The starting design is an 88-residue minibinder against tRNA-uridine aminocarboxypropyltransferase from Pseudomonadota. All structures and binding effects described here are computed, not measured.

Target: MHTFQNRRNSAAPGRRPTCARCLRPQSHCLCARIPSLDSRTRILVLQHPDESRHALNTARLAVLGLRNASLHVGTRHDPALWRVDGYQARLLFPGPDAAVLQATPADATPTLLVVPDGTWRQARQLLAGNPELAALPRVTVPSDAVSRYRVRHVALPQALATIEAVAAALAALEAPRAFDALLAPFEALVAGQIEAMGQARYERHHVRREGSRMARDGEGG

Starting binder: EKFTVKDSLNGFLITITVDTSGGSSVMVSRLDDKPGEEKEVELEDLDPITKKFVKKLKKFLKNNKFKSFEDFMDRYEDFREDFRKSLQ

Co-folded model of the target and the binder:
Amino acid sequence: MHTFQNRRNSAAPGRRPTCARCLRPQSHCLCARIPSLDSRTRILVLQHPDESRHALNTARLAVLGLRNASLHVGTRHDPALWRVDGYQARLLFPGPDAAVLQATPADATPTLLVVPDGTWRQARQLLAGNPELAALPRVTVPSDAVSRYRVRHVALPQALATIEAVAAALAALEAPRAFDALLAPFEALVAGQIEAMGQARYERHHVRREGSRMARDGEGG
Amino acid sequence: EKFTVKDSLNGFLITITVDTSGGSSVMVSRLDDKPGEEKEVELEDLDPITKKFVKKLKKFLKNNKFKSFEDFMDRYEDFREDFRKSLQ
């Protein structure tokens, strides 16, 4: 269904070498920042193929930082990915029918949280191509979790990055546990981008360019 | 159909209430207010970028009718992209 390959780095002259794990340039490798966190909750990221090409693709960083998570790239998926014995599947997707995430009692069946990764339109395409996915109960992140887990100090309106949404969702589901450590590689990524933009340019704009990402905290009523 | 969409900008929570058969509205509060204890922030108290966004958002809501949550979100995505471009 999906494949991560670095053949272009090896075969194409003039391309910077990339880390095979985090897929960042070797000079800006984030692997030392990536934690190894356990969770009762399972995270299943379903990434739109167009999203895998973005430089700020945080879904991979999120999954690498979690022991109970996987990433799958594609537009069609086998329902067996989320129909796992011992879990209750939920879809992280906004809308009027989406329930705000609450802590899972210790004696309740743990959640398998399906996280679409892509723009709003890409996430809708994913649901249209996967009726069993679209039928899952929908959930959103509480607004106070958004406040706590938003890393980007943004001057532009935008949804949470996938890694921010995953951290906020885990914190909500597994309260009182905190998942701030998951964000360490993303904090480093953001800091590196500010440096690459240059100080004068950054000061004039106080903004960052970001494509839309599938919400997470866009909580419909 | 009536629904609420929440967004954030510069530490503010932007709550959009959309009524597909009537008028829509915007409330701005601080992102770190506790749920259920949100206090509305006046336009004069917003930073210039957020103030500009909220003003444009109010025009966007006034000038458009939305058929559904999905219709709103499609067009809201375009609105946000256009706003970002206008700052460059």

The binder sits across two patches. Its second helix faces target W120, R121 and R124, bringing F69 and M73 to the tryptophan and E70, D74 and D78 to the arginines. Its first strand and nearby loops meet the target between D144 and P157, with binder S8 hydrogen bonding to target R150 and binder N10 pairing backbones with target V154. Each mutant carries replacements in the binder and is made from the best design so far, called the reference.

Q: Binder R75, in the second helix, has no lasting contact with the target. Is the R75K mutant predicted to bind more tightly than the starting design?

A: Yes, more tightly, and it becomes the reference. K75 also stays out of contact, but the pose shifts: binder S8 and L31 settle against target R150, while binder I49 leaves target A155. Any benefit seems indirect.

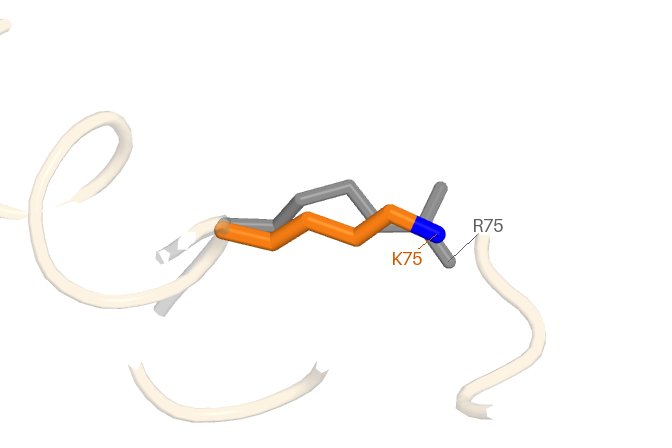
R75K, with the old side chain gray and the new one orange; target residues, blue in these close-ups, are too distant to appear here. Only one of the repeated predictions is pictured each time, with dashes for its possible hydrogen bonds; the description keeps to bonds found in a majority of the models.

Q: Binder D74 hydrogen bonds with target W120 and R121 and forms a salt bridge with target R124, while binder D78 pairs with target R121. How would D74I with D78N change engagement?

A: Predicted engagement weakens greatly, and no reliable pose emerges. Removing negative charge opposite the arginines is a likely cause, though the two replacements cannot be separated.

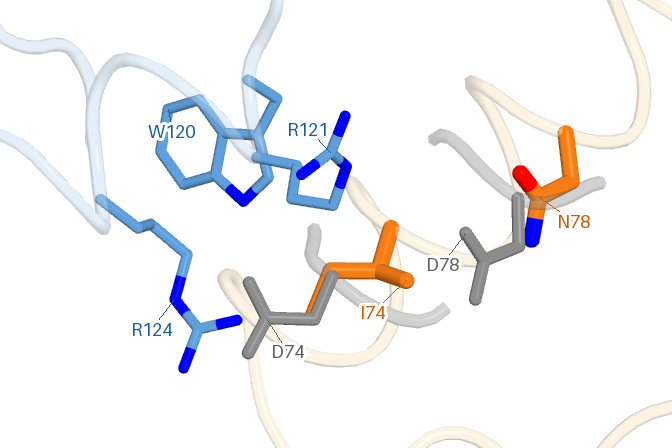
D74I and D78N beside target W120, R121 and R124.

Q: Binder F69, in the second helix, rests against target P94, G95, P96 and W120. How should F69E rank against the reference?

A: Far below it in predicted binding, with no dependable placement on the target. Proline and tryptophan rings offer a nonpolar surface that probably suits an aromatic side chain much better than a carboxylate, which is costly to take out of water.

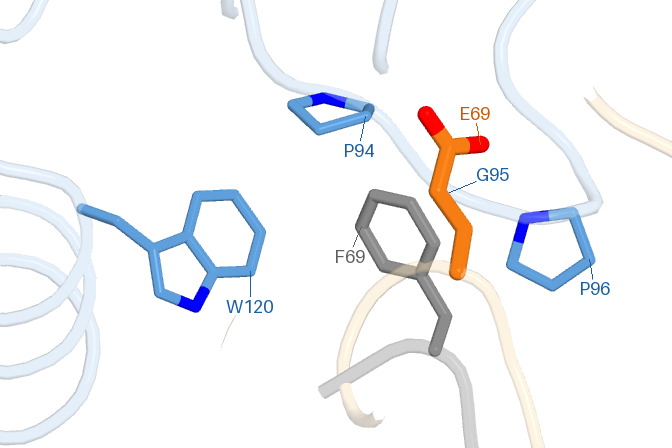
F69E with target P94, G95, P96 and W120.

Q: Binder S8, in the first strand, hydrogen bonds to target R150. Binder L31, in a loop, leans on that arginine and makes a backbone hydrogen bond with target S147. Does the S8N and L31K mutant bind more tightly?

A: No, it is predicted to bind less tightly. The pose is different, with binder N8 grazing target A159 and binder K31 forming a salt bridge with target E164. That pairing apparently cannot make up for the original contacts, but neither replacement can be blamed alone.

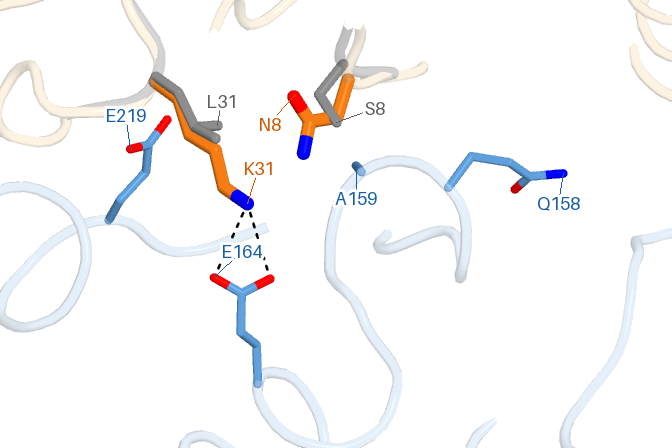
S8N and L31K, with the old binder laid onto the new pose, near target Q158, A159, E164 and E219.

Q: Binder D74 makes polar contacts with target W120, R121 and R124. What would D74P do to engagement?

A: It sharply weakens modelled engagement. Proline lies against target W120 and R121 without the polar bonds, and binder E77 meets target T119 but loses its salt bridge to target R121. Losing aspartate's interactions probably matters, and proline may also strain the helix.

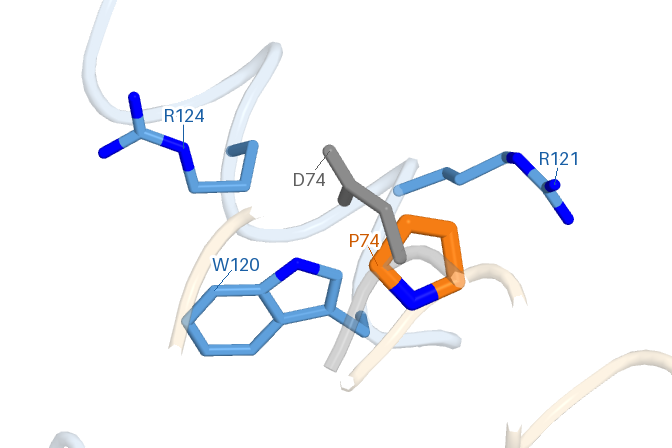
D74P facing target W120, R121 and R124.

Q: Binder M73, in the second helix, lies against target W120. Where should M73I rank?

A: Far below the reference in computed binding, and its pose is uncertain. Both side chains are hydrophobic, so shape is the likely issue: flexible methionine can follow the indole ring where shorter, beta-branched isoleucine may not.

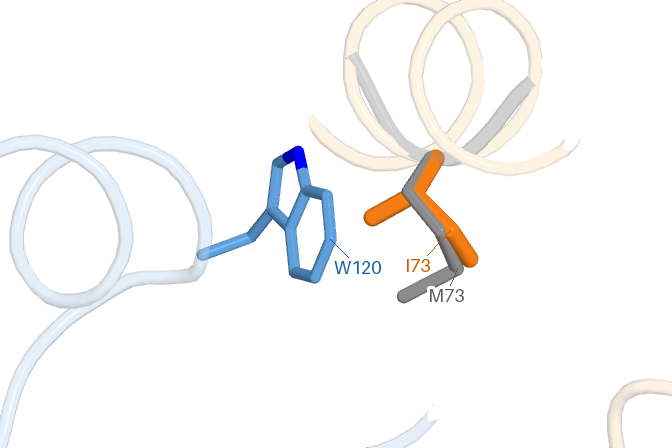
M73I, laid onto the earlier design's pose, beside target W120.

Q: D74E lengthens the binder's acidic side chain that meets target W120, R121 and R124. Is binding tighter than in the reference?

A: No, it is expected to be much looser. The pose shifts, glutamate only brushes those target residues, and binder S8 no longer nestles against target R150. Since the charge is preserved, this site appears to need aspartate's particular reach and geometry.

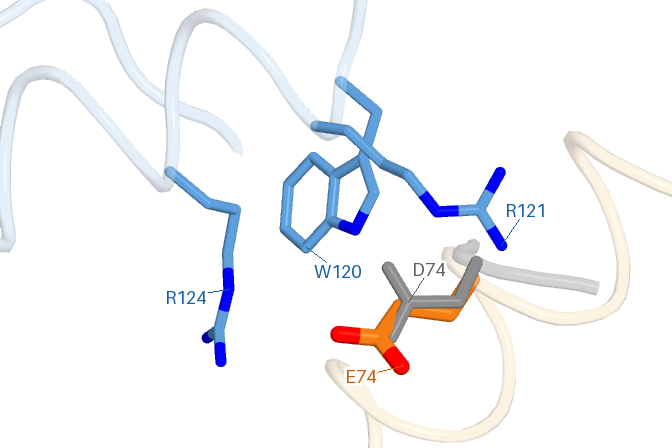
D74E with target W120, R121 and R124.

Q: Binder E70 rests against target W120 and R124, a helical turn from binder D74 and its bonds to target W120, R121 and R124. How would E70A with D74K affect engagement?

A: Computed engagement falls steeply, leaving no trustworthy pose. The pair removes two acids and adds a positive charge facing arginines, which plausibly turns attraction into repulsion. The separate cost of E70A is unknown.

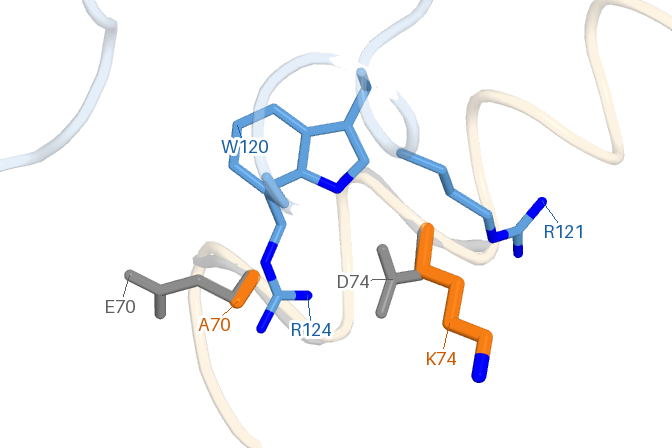
E70A and D74K, laid onto the earlier design's pose, with target W120, R121 and R124.

Q: Binder K6, in the first strand, hydrogen bonds to target S143, while binder R30, in the third, has no regular target partner. How should K6L with R30N rank?

A: Above the reference in predicted binding, so both replacements are carried forward. Binder L6 fits against target S143 and V146, N30 remains out of contact, and binder E77 loses its salt bridge to target R121. Nonpolar contact with the valine may help, but R30N could also contribute.

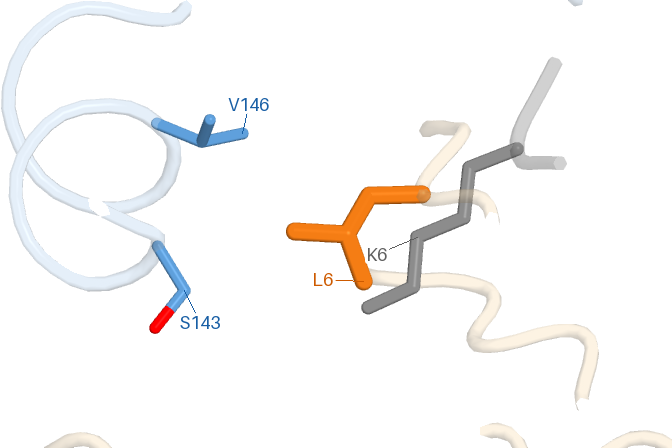
K6L next to target S143 and V146.

Q: Binder L31 now lies against target S147, R150 and R152, while binder D74 bonds with target W120, R121 and R124. Does combining L31K with D74E tighten binding?

A: No, predicted binding is far weaker, and the binder cannot be placed with confidence. D74E was already damaging alone and may be explanation enough. Lysine near target R150 and R152 could add repulsion.

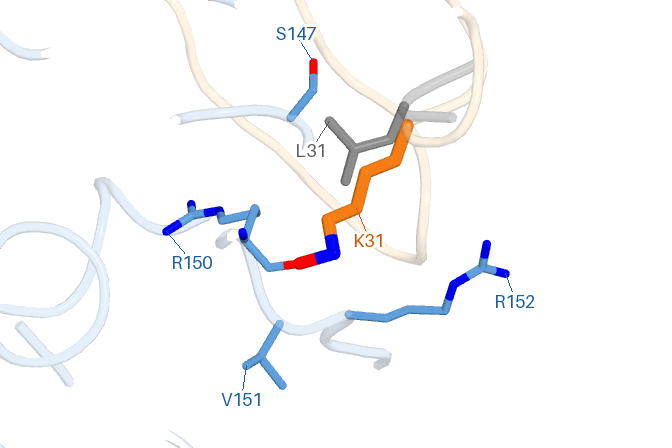
L31K near target S147, R150, V151 and R152.

Q: Binder M27, in the third strand, makes no sustained target contact. How would M27L change engagement?

A: It leaves predicted engagement about the same, and the reference stays. The pose shifts, but leucine also finds no steady partner, consistent with a conservative replacement outside the interface.

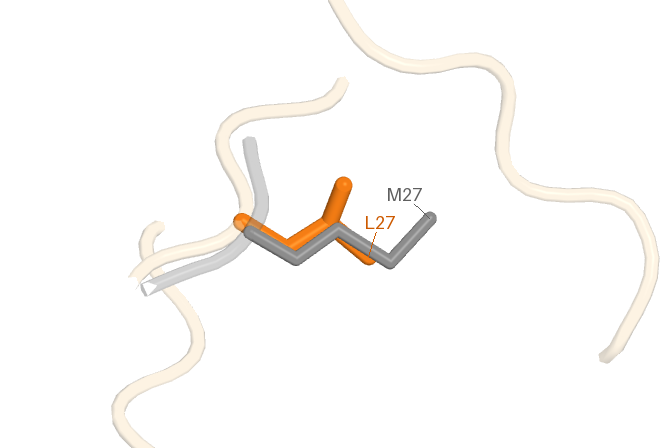
M27L, with no target residue close enough to draw.

Q: Binder D45 sits in a loop with no persistent target contact. Where should D45S rank?

A: About level with the reference in modelled binding, and it is not kept. Serine likewise stays free of the target. Binder E77 regains its salt bridge to target R121, which suggests that this bridge alone decides little.

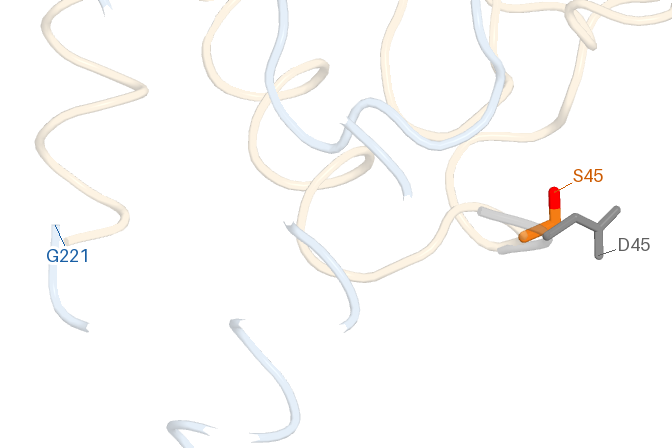
D45S with target G221.

Q: At the binder's C terminus, L87 grazes target L156 and Q88 has no stable contact. Does the L87A and Q88L mutant bind more tightly?

A: No, it is predicted to bind about as tightly, so the reference stands. The pose shifts, and both new residues just skim target L156. Such glancing contacts probably contribute little.

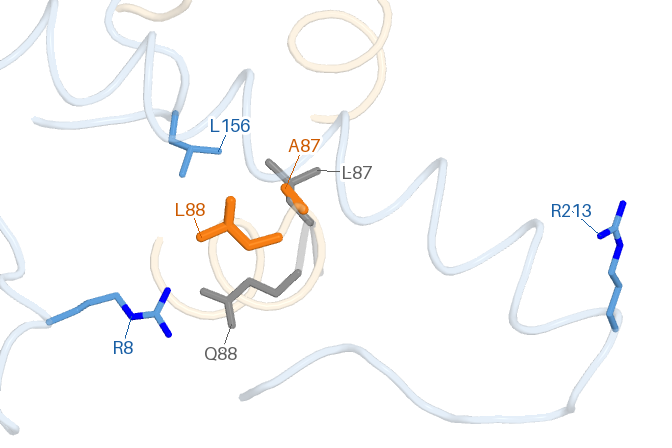
L87A and Q88L with target R8, L156 and R213.

Q: Binder L31 nestles against target S147, R150 and R152. What would L31R alone do to engagement?

A: It weakens computed engagement. Arginine keeps those neighbours and hydrogen bonds to the backbone of target R150, and binder D7, S8 and E77 gain polar contacts. However, it puts a positive charge close to target R152. Repulsion and a poorer fit than leucine's may outweigh the added bonds.

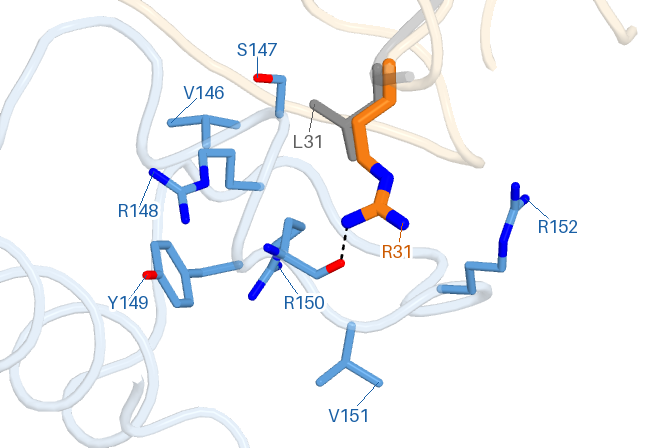
L31R beside the target stretch from V146 to R152.

Q: Binder R80, in the second helix, lightly touches target P157, Q158 and A159. How should R80Q rank?

A: Above the reference in predicted binding, and it becomes the new reference. Glutamine only brushes target P157, but binder D7 now rests against that proline and hydrogen bonds to the backbone of target A159. Binder S8 pairs backbones with target Q158, giving up some packing with target R150. The smaller, neutral side chain may let the first strand approach this target loop more closely.

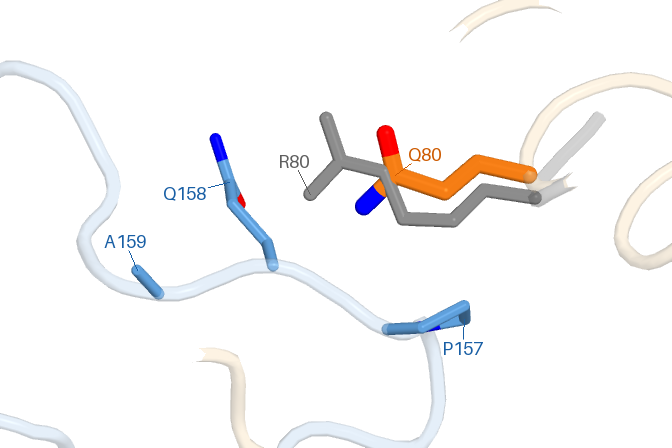
R80Q near target P157, Q158 and A159.

Q: Binder L31 now contacts target V146, S147, R150 and R152. Does L31P bind more tightly than the reference?

A: No, modelled binding is much weaker. In a shifted pose, proline scarcely reaches target S147. Binder N10 and G11 lose their backbone bonds to target V154 and R152, respectively, and binder D7 leaves target P157. Leucine's fit seems to support the neighbouring backbone pairing.

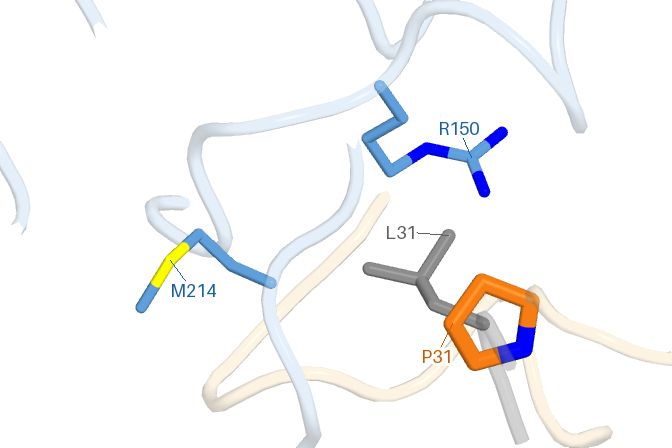
L31P, with the old binder laid onto the new pose, and target R150 and M214.

Q: Binder D7, in the first strand, lies against target P157 and Q158 and hydrogen bonds to the backbone of target Q158 and A159. How would D7M alter engagement?

A: It weakens predicted engagement. Methionine keeps the packing but not the hydrogen bonds. Binder S8 gains contact with target R150 yet loses a bond to the backbone of target Q158, and binder G11 unpairs from target R152. Aspartate probably helps hold the strand in place.

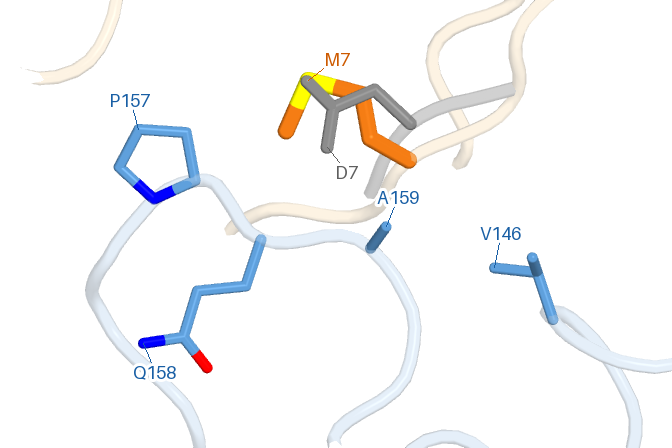
D7M with target V146, P157, Q158 and A159.

Q: Binder S8 hydrogen bonds with target R150, Q158 and A159, and binder L31 rests among target V146, S147, R150 and R152. Where should S8L with L31Y rank?

A: Far below the reference in expected binding. The pose shifts, and binder L8 touches target R150 without serine's hydrogen bonds. Binder Y31 lies against target R150 and R152 and bonds to the backbone of target S147 and R150, but binder L6 and D7 lose contacts. The bulkier pair may displace the first strand, though their individual shares are unknown.

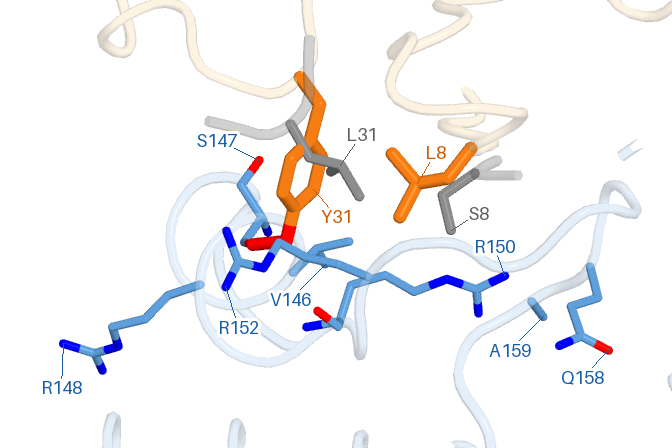
S8L and L31Y near target V146, S147, R150, R152, Q158 and A159.

The best design overall carries K6L, R30N, R75K and R80Q. It is predicted to bind far better than the start, with a confidently modelled interface.

Final binder: EKFTVLDSLNGFLITITVDTSGGSSVMVSNLDDKPGEEKEVELEDLDPITKKFVKKLKKFLKNNKFKSFEDFMDKYEDFQEDFRKSLQ

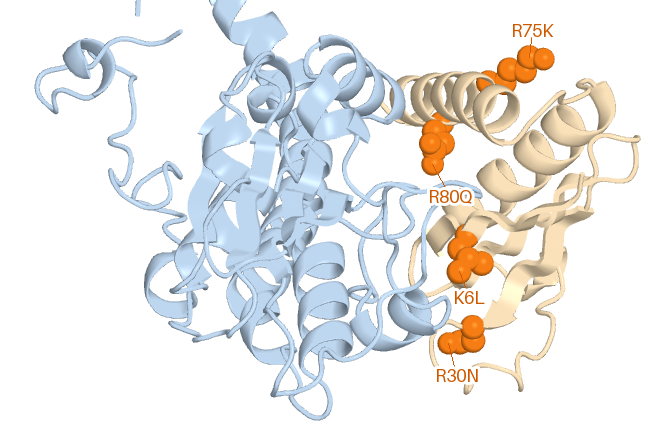
The whole final complex, with the target pale blue, the binder pale orange and side chains that differ from the start as orange spheres.

Around target W120, the predictions favor an aromatic ring at binder position 69, flexible methionine at 73 and, specifically, aspartate at 74, where even glutamate fares badly. Binder E77 and D78 supply further acids opposite target R121, although neither is tested alone.

Along the target stretch from S143 to A159, they favor short hydrogen-bonding side chains at binder positions 7 and 8, backbone pairing through binder S8, N10 and G11, and leucine at 31. They also favor glutamine over arginine at 80 and lysine over arginine at 75, both probably for indirect reasons. Support for serine at 8 and leucine at 6 comes only from paired replacements.

The predictions argue against a carboxylate at binder position 69, beta branching at 73, replacing the aspartate at 74, positive charge or proline at 31, and trading the hydrogen bonds at 7 and 8 for hydrophobic bulk.